# Fitting a minibinder to an anti-sigma factor antagonist

How can a small protein cover an oily patch while satisfying the charged and polar groups around it? That is the problem posed by this anti-sigma factor antagonist from an unclassified Chloroflexota bacterium, where methionines, leucines and a phenylalanine lie beside arginines, lysines and serines.

Target sequence: MEIKTSYHDQVAVVTIEGSIDALTSAEVSAHLAGQISQGYHQLILDLNQVEYMSSAGLRAIMDGLKASRQSGGDLRLAAPQPGVDKVLRMAGFPSIMKSFPSLAEAAASFKD

Starting binder, 94 residues: NDELAGLFTRKQIKKMRIMENLFDALDVRMAEFKARLERDGRPITTEAVRAEFNKTFDILAKKAGRLLQPVADGEDPDDEQIDARMAALLAEPD

Here is the predicted structure of the unmutated complex.
């Protein structure tokens, strides 16, 4: 699993490559917390290259959402692949956070 | 009463409670699956774990979708009622 971060104005875009599971989810959580501690409260998790997510991955997203909102911002999702998107929808994530089919749409959502 | 109050609506907080119950149930079911593979002398492969996760998730997420049905007088269930409903649903055959 690789994590890369890019910045668009006040938004930190965290791009994950690989799988978010019990072995890798702690690194995702730590990275998101690190961005918040550096002053980036508007976060996008780009899921375009994530092929699999376990319950540990789902928890990491929920914890990141809570932390970003506690800091006064938000965590939003971009471009989940069809399998991951189905898991997110069935778990109930659309009820609590915003997800977009592309990174561009997710980034634009913070400009309103 | 909740540290999340003001950051999420009351319905969202209840939904997150249900989601946490779902994740806990998935952990239990996946641990049971891995234990069965070990008892049978079968390897715990990435492919087997992912296939079982997807199957188990589909079953449990549908059960979890039933947990916010209103209690008497049309009120939403409280946390104890949600937890009790999940425990009952996990005891049902799939």
């Amino acid at each position: 699993m690789e994590i890369k971060t890019s910045y668009h104005d006040q938004v930190a875009v965290v791009t994950i490559e690989g799988s978010i599971d019990a072995l890798t989810s702690a690194e995702v959580s730590a990275h998101l917390a690190g961005q918040i501690s550096q002053g980036y409260h508007q976060l996008i998790l780009d899921l375009n290259q994530v092929e699999y997510m376990s319950s540990a991955g789902l928890r990491a997203i929920m914890d990141g959402l809570k932390a970003s909102r506690q800091s006064g911002g938000d965590l939003r999702l971009a471009a989940p692949q069809p399998g991951v998107d189905k898991v997110l929808r069935m778990a109930g994530f659309p009820s609590i956070m915003k997800s977009f089919p592309s990174l561009a749409e997710a980034a634009a959502s913070f400009k309103d | 009463n909740d540290e999340l109050a003001g950051l999420f609506t009351r319905k969202q907080i209840k939904k997150m409670r249900i989601m946490e119950n779902l994740f806990d149930a998935l952990d239990v079911r996946m641990a049971e699956f891995k234990a069965r593979l070990e008892r049978d002398g079968r390897p715990i492969t990435t492919e087997a774990v992912r296939a079982e996760f997807n199957k188990t998730f589909d079953i449990l997420a549908k059960k979890a979708g039933r947990l916010l049905q209103p209690v008497a007088d049309g009120e939403d269930p409280d946390d104890e009622q949600i937890d009790a409903r999940m425990a009952a649903l996990l005891a049902e055959p799939d």

The binder meets the target with an N-terminal loop and two helices. Each trial mutates the baseline, the best design so far, and is compared with it. All structures and binding effects here come from computation, not measurement.

## Trial 1: L4S+Q12E+F53W+F57L

Q: Does L4S+Q12E+F53W+F57L improve binding, or is it a liability?

A: It's a predicted liability. In the binder's loop, S4 loses target K66, while E12 in helix 1 trades a hydrogen bond to the target's S95 backbone for a salt bridge with its R69. In helix 2, W53 gains a hydrogen bond to the target's M53 backbone but leaves its Y52, and L57 loses target A91. The lost packing may outweigh the gains. The starting design remains the baseline.

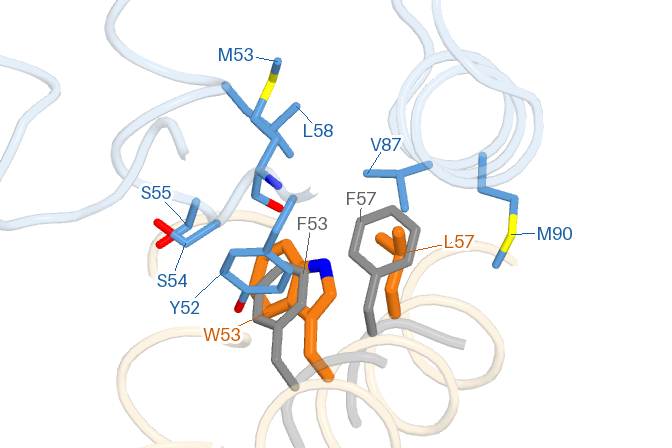
F53W and F57L near target Y52, M53, V87 and M90, with old side chains gray, new ones orange and target residues blue. Throughout, dashed lines are the polar contacts of just the one model drawn; the text follows the consensus of the predictions, so the two can differ.

## Trial 2: L7A+D58T

Q: Does L7A+D58T weaken binding?

A: No, predicted binding looks unaffected. Shortened to alanine, loop residue 7 still touches target R69 but loses its backbone hydrogen bond there and its contact with target Q70. Possibly in compensation, T58 in helix 2 settles against target M90 and binder E3 hydrogen-bonds to target Q70. Neither mutation is kept.

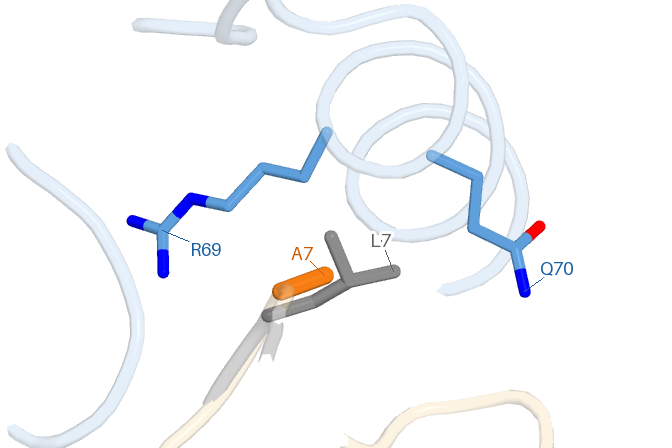
L7A beside target R69 and Q70.

## Trial 3: R50F+F57L

Q: Briefly: R50F+F57L and binding?

A: No appreciable effect is predicted. In helix 2, F50 gives up arginine's hydrogen bond to target S19 but still lies against target Y52. L57 retains target V87, M90 and A91, suggesting that a smaller hydrophobic side chain can serve here. The baseline stands.

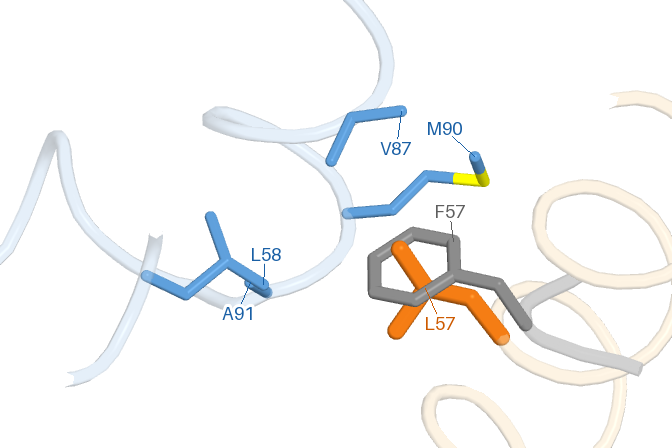
F57L among target L58, V87, M90 and A91.

## Trial 4: F8Y+Q12F

Q: Does F8Y+Q12F help binding, or hinder it?

A: It greatly hinders predicted binding. In the loop, Y8 hydrogen-bonds to the target's K66 backbone but leaves its L65. F12 takes over that contact and forfeits the bond to target S95. Binder L7 also loses its hydrogen bond to target R69, so the loop may sit less securely. Both mutations are dropped.

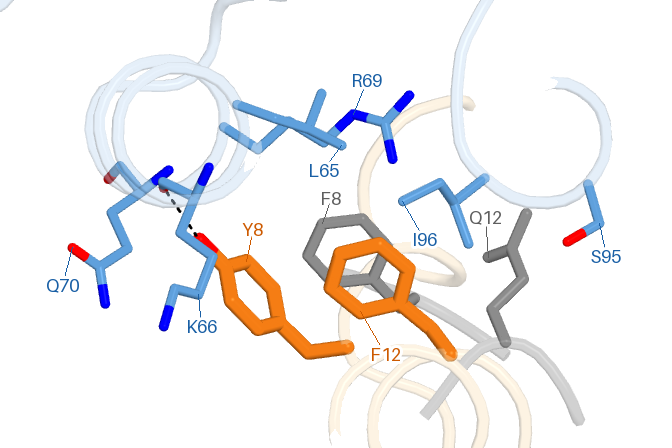
F8Y and Q12F near target L65, K66, R69 and I96.

## Trial 5: K15A+N54H

Q: Does K15A+N54H weaken binding?

A: No, it strengthens predicted binding. In helix 1, A15 largely gives up lysine's contacts with target G92 and I96. In helix 2, H54 reaches target Y52, where asparagine has no steady partner. The new ring contact may help, as may removing a positive charge near a basic surface, but the effects are not separated. Both mutations enter the baseline.

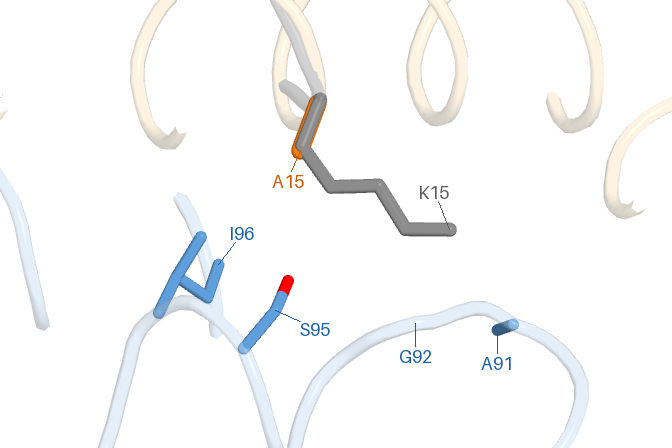
K15A beside target G92, S95 and I96.

## Trial 6: F23L+D24R+D27M+A61I

Q: In short, what does F23L+D24R+D27M+A61I do to binding?

A: It impairs modelled binding. In helix 1, L23 loses the ring's contacts with target M62 and F93. Replacing both aspartates removes their salt bridges to target R59 and a hydrogen bond to target S55. I61 in helix 2 adds contact with target A91, apparently too little recompense. The baseline stays.

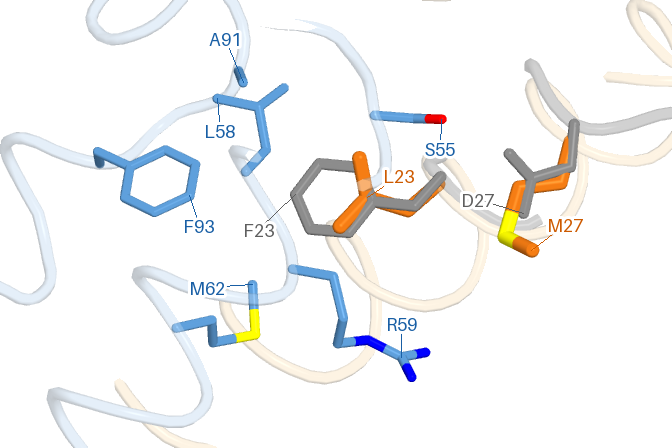
F23L and D27M near target S55, R59, M62 and F93.

## Trial 7: L7I+M19I+F57L+D58P

Q: Does L7I+M19I+F57L+D58P improve binding, or is it a liability?

A: Neither; it's predicted to be neutral. I7 loses the backbone hydrogen bond to target R69, and both I19 in helix 1 and L57 lose target A91. Most hydrophobic packing survives, however, and P58 rests on target M90, which may explain the tolerance. Nothing is carried forward.

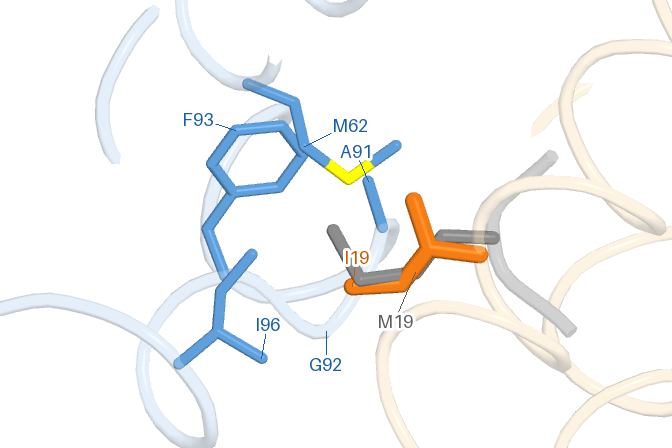
M19I among target M62, A91, F93 and I96.

## Trial 8: E3F+L26Y+F57Y+K62R

Q: Does E3F+L26Y+F57Y+K62R weaken binding?

A: Yes, predicted binding falls sharply. F3 in the loop gains target Q70, Y26 in helix 1 keeps target S55, and R62 in helix 2 has no steady partner. Y57 shifts from target V87 and M90 toward target L58. Its hydroxyl may suit this oily patch poorly, though the other mutations could contribute. The set is discarded.

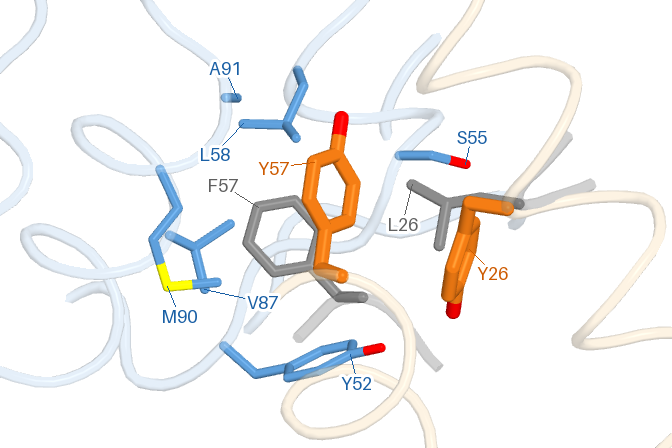
F57Y and L26Y near target S55, L58, V87 and M90.

## Trial 9: L7V+F8Y+E20I+F57Y

Q: Briefly: L7V+F8Y+E20I+F57Y and binding?

A: A severe loss is predicted. The variant cannot be placed reliably on the target, so its contacts offer no explanation. Chemically, isoleucine cannot preserve the salt bridge from E20 in helix 1 to target K66, and both tyrosines recur from earlier heavy losses. The baseline is unchanged.

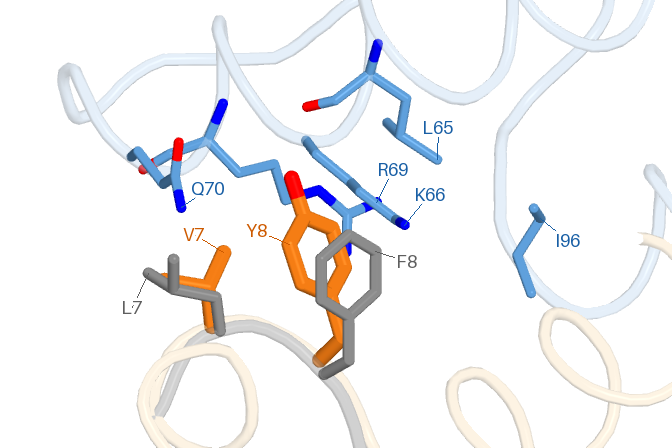
F8Y and L7V, overlaid on the earlier design's pose, near target L65, K66, R69 and Q70.

## Trial 10: F57V+L68M

Q: Is F57V+L68M an asset for binding, or a liability?

A: Neither; computed binding is about the same. V57 keeps only target V87, and M68, farther along helix 2, makes no lasting contact. Binder F53 and D58 now lean on target V87 and M90 respectively, perhaps covering for the missing ring. Neither mutation is adopted.

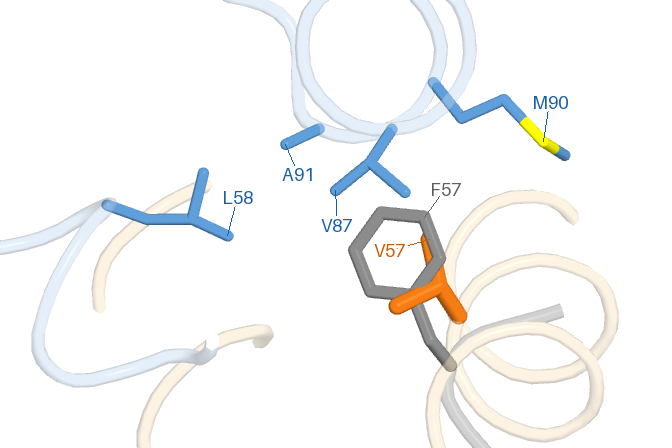
F57V near target V87, M90 and A91.

## Trial 11: L7F+F57L

Q: Does L7F+F57L weaken binding?

A: No, modelled binding looks unaffected. F7 still lies against target R69 and Q70, although without the backbone hydrogen bond, and L57 holds target V87 and M90. Both positions seem to accept several hydrophobic shapes in this baseline, which remains in place.

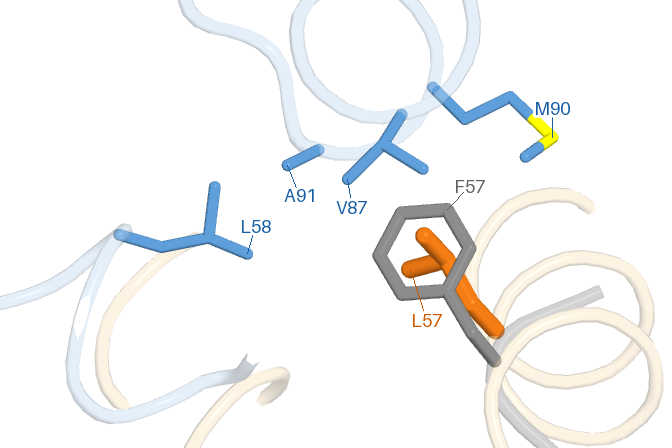
F57L beside target V87, M90 and A91.

## Trial 12: M19Q+V28A+F53W+P70A

Q: In short, what does M19Q+V28A+F53W+P70A do to binding?

A: It improves predicted binding. Q19 loses target I96 but stays against target M62 and F93, and adds hydrogen bonds to the target backbone at A91 and G92. W53 leaves target Y52, reaches target V87 and hydrogen-bonds to target S55. A28 and A70 have no steady target partners. Combining packing with hydrogen bonding plausibly suits the patch's edge, but no single mutation can be credited. All four join the baseline.

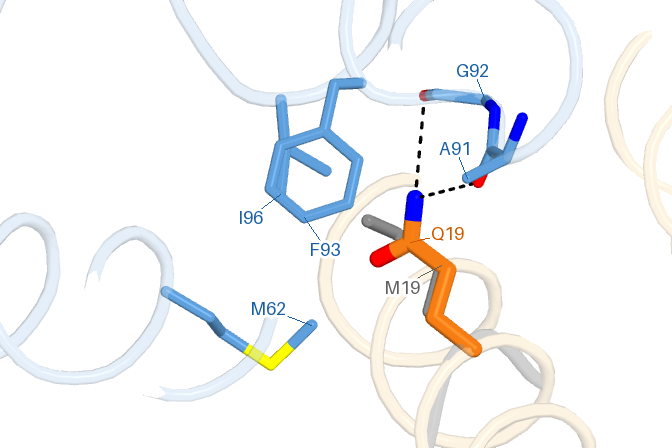
M19Q among target M62, A91, G92 and F93.

## Trial 13: Q12R+E20F+A61V+K62R

Q: Does Q12R+E20F+A61V+K62R improve binding, or is it a liability?

A: It's a major predicted liability. R12 and V61 preserve their predecessors' contacts, but R62 leaves target M90, and F20 swaps the salt bridge with target K66 for contact with target M62. Losing an acid while adding positive charge may be costly on this basic surface. None is kept.

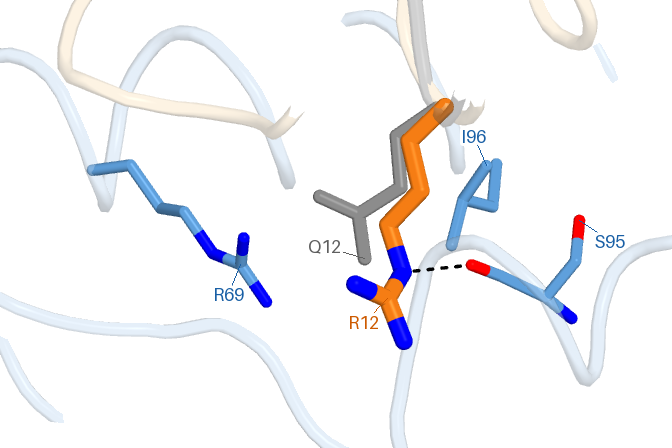
Q12R near target R69, S95 and I96.

## Trial 14: Q12E+Q19M

Q: Does Q12E+Q19M weaken binding?

A: No, expected binding hardly changes. E12 again exchanges the bond to target S95 for a salt bridge with target R69, while M19 replaces glutamine's hydrogen bonds with broader packing. Unless E12 masks a loss, this suggests that Q19 is not essential to the gain in trial 12. The baseline retains both glutamines.

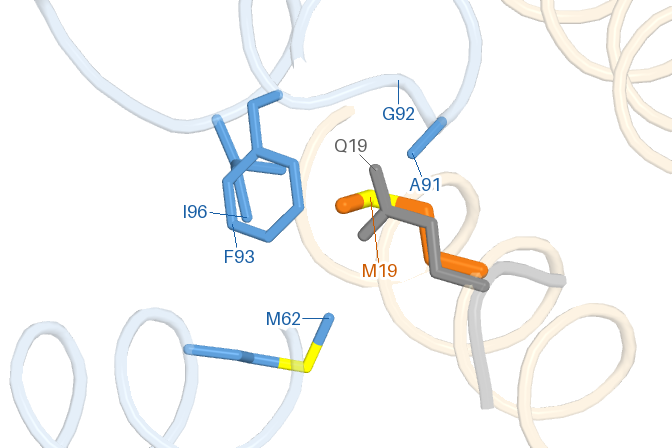
Q19M among target M62, A91, G92, F93 and I96.

## Trial 15: R50F+A61L

Q: Briefly: R50F+A61L and binding?

A: It is predicted to impair binding greatly. F50 loses the hydrogen bond to target S19, while L61 stays on target M90. Binder H54 also parts from target Y52, and binder Q19 from target F93. Since R50F is tolerated in trial 3, either the bulk at position 61 or the newer neighbors W53 and H54 may make the difference. The baseline holds.

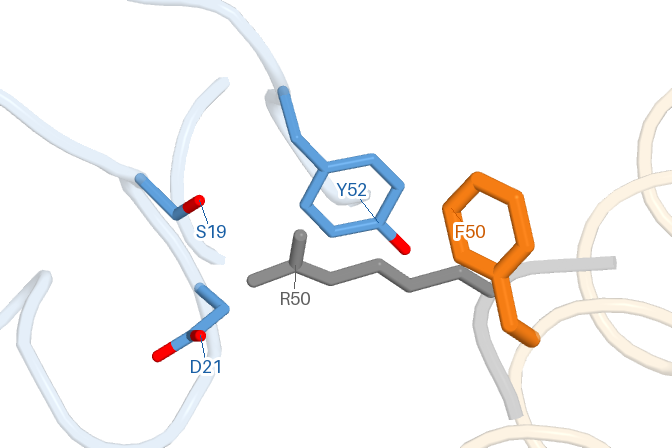
R50F beside target S19, D21 and Y52.

## Trial 16: E20R+F23G+F57Y+D58R

Q: Does E20R+F23G+F57Y+D58R help binding, or hinder it?

A: It hinders computed binding severely. R20 loses the salt bridge to target K66, and G23 removes the ring covering target L58, R59, M62 and F93. Glycine also tends to destabilize helices. R58 only grazes the target, and Y57's new hydrogen bonds to the target backbone at V87 and A91 apparently cannot compensate. All four are dropped.

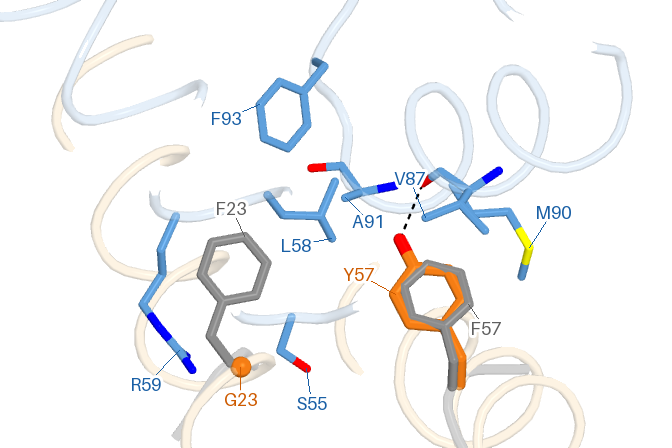
F57Y and F23G near target L58, R59, V87, A91 and F93.

## Trial 17: F57L+L68K

Q: Does F57L+L68K weaken binding?

A: Yes, it is predicted to. L57 loses target A91. K68 gains a hydrogen bond to the target's G92 backbone as binder Q19 loses its own, and binder W53 loses its bond to target S55. Lysine may compete with Q19, or L57 may pair poorly with W53, a combination also present in trial 1. Neither mutation is kept.

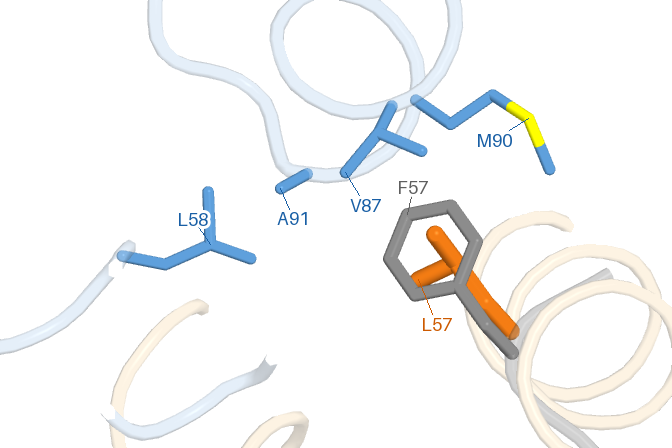
F57L near target L58, V87, M90 and A91.

## The final design: K15A+M19Q+V28A+F53W+N54H+P70A

The best design comes from trial 12 and includes the mutations of trial 5. Its modelled interface is confident, and it is predicted to bind far better than the start.

Final sequence: NDELAGLFTRKQIKAMRIQENLFDALDARMAEFKARLERDGRPITTEAVRAEWHKTFDILAKKAGRLLQAVADGEDPDDEQIDARMAALLAEPD

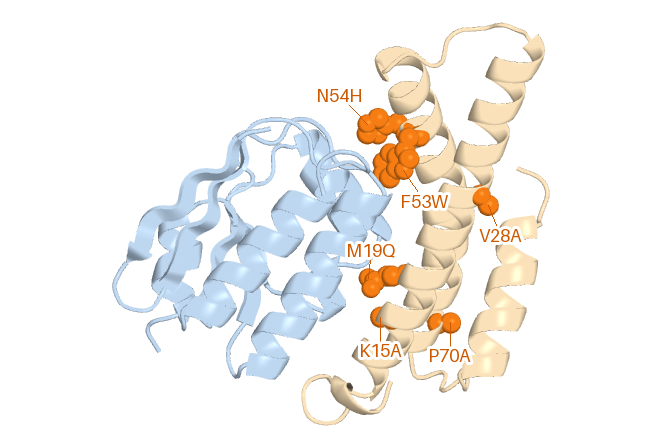
The final complex, with the target pale blue, the binder pale orange and side chains that differ from the start as orange spheres.

## What this target wants from a binder

The predictions favor a hydrophobic center flanked by acids. On binder helix 1, M16 and the ring of F23 cover the patch around target M62, while E20 pairs with target K66, and D24 and D27 with target R59. Binder position 19 accepts either a hydrophobic side chain or a glutamine that bonds to the target backbone. In the binder's loop, F8 lies against target L65, K66 and R69, while position 7 tolerates nonpolar residues of varied size.

On helix 2, the favored arrangement puts R50, W53 and H54 along the target's Y52 to S55 stretch, and a nonpolar residue at position 57 against target V87. Leucine or valine can serve there alongside binder F53, but phenylalanine looks safer with W53.

The predictions argue against tyrosine at binder positions 8 or 57, shrinking F23, enlarging A61, and replacing the acids that face target R59 and K66. Each of these appears only alongside other mutations, so its individual cost remains an inference.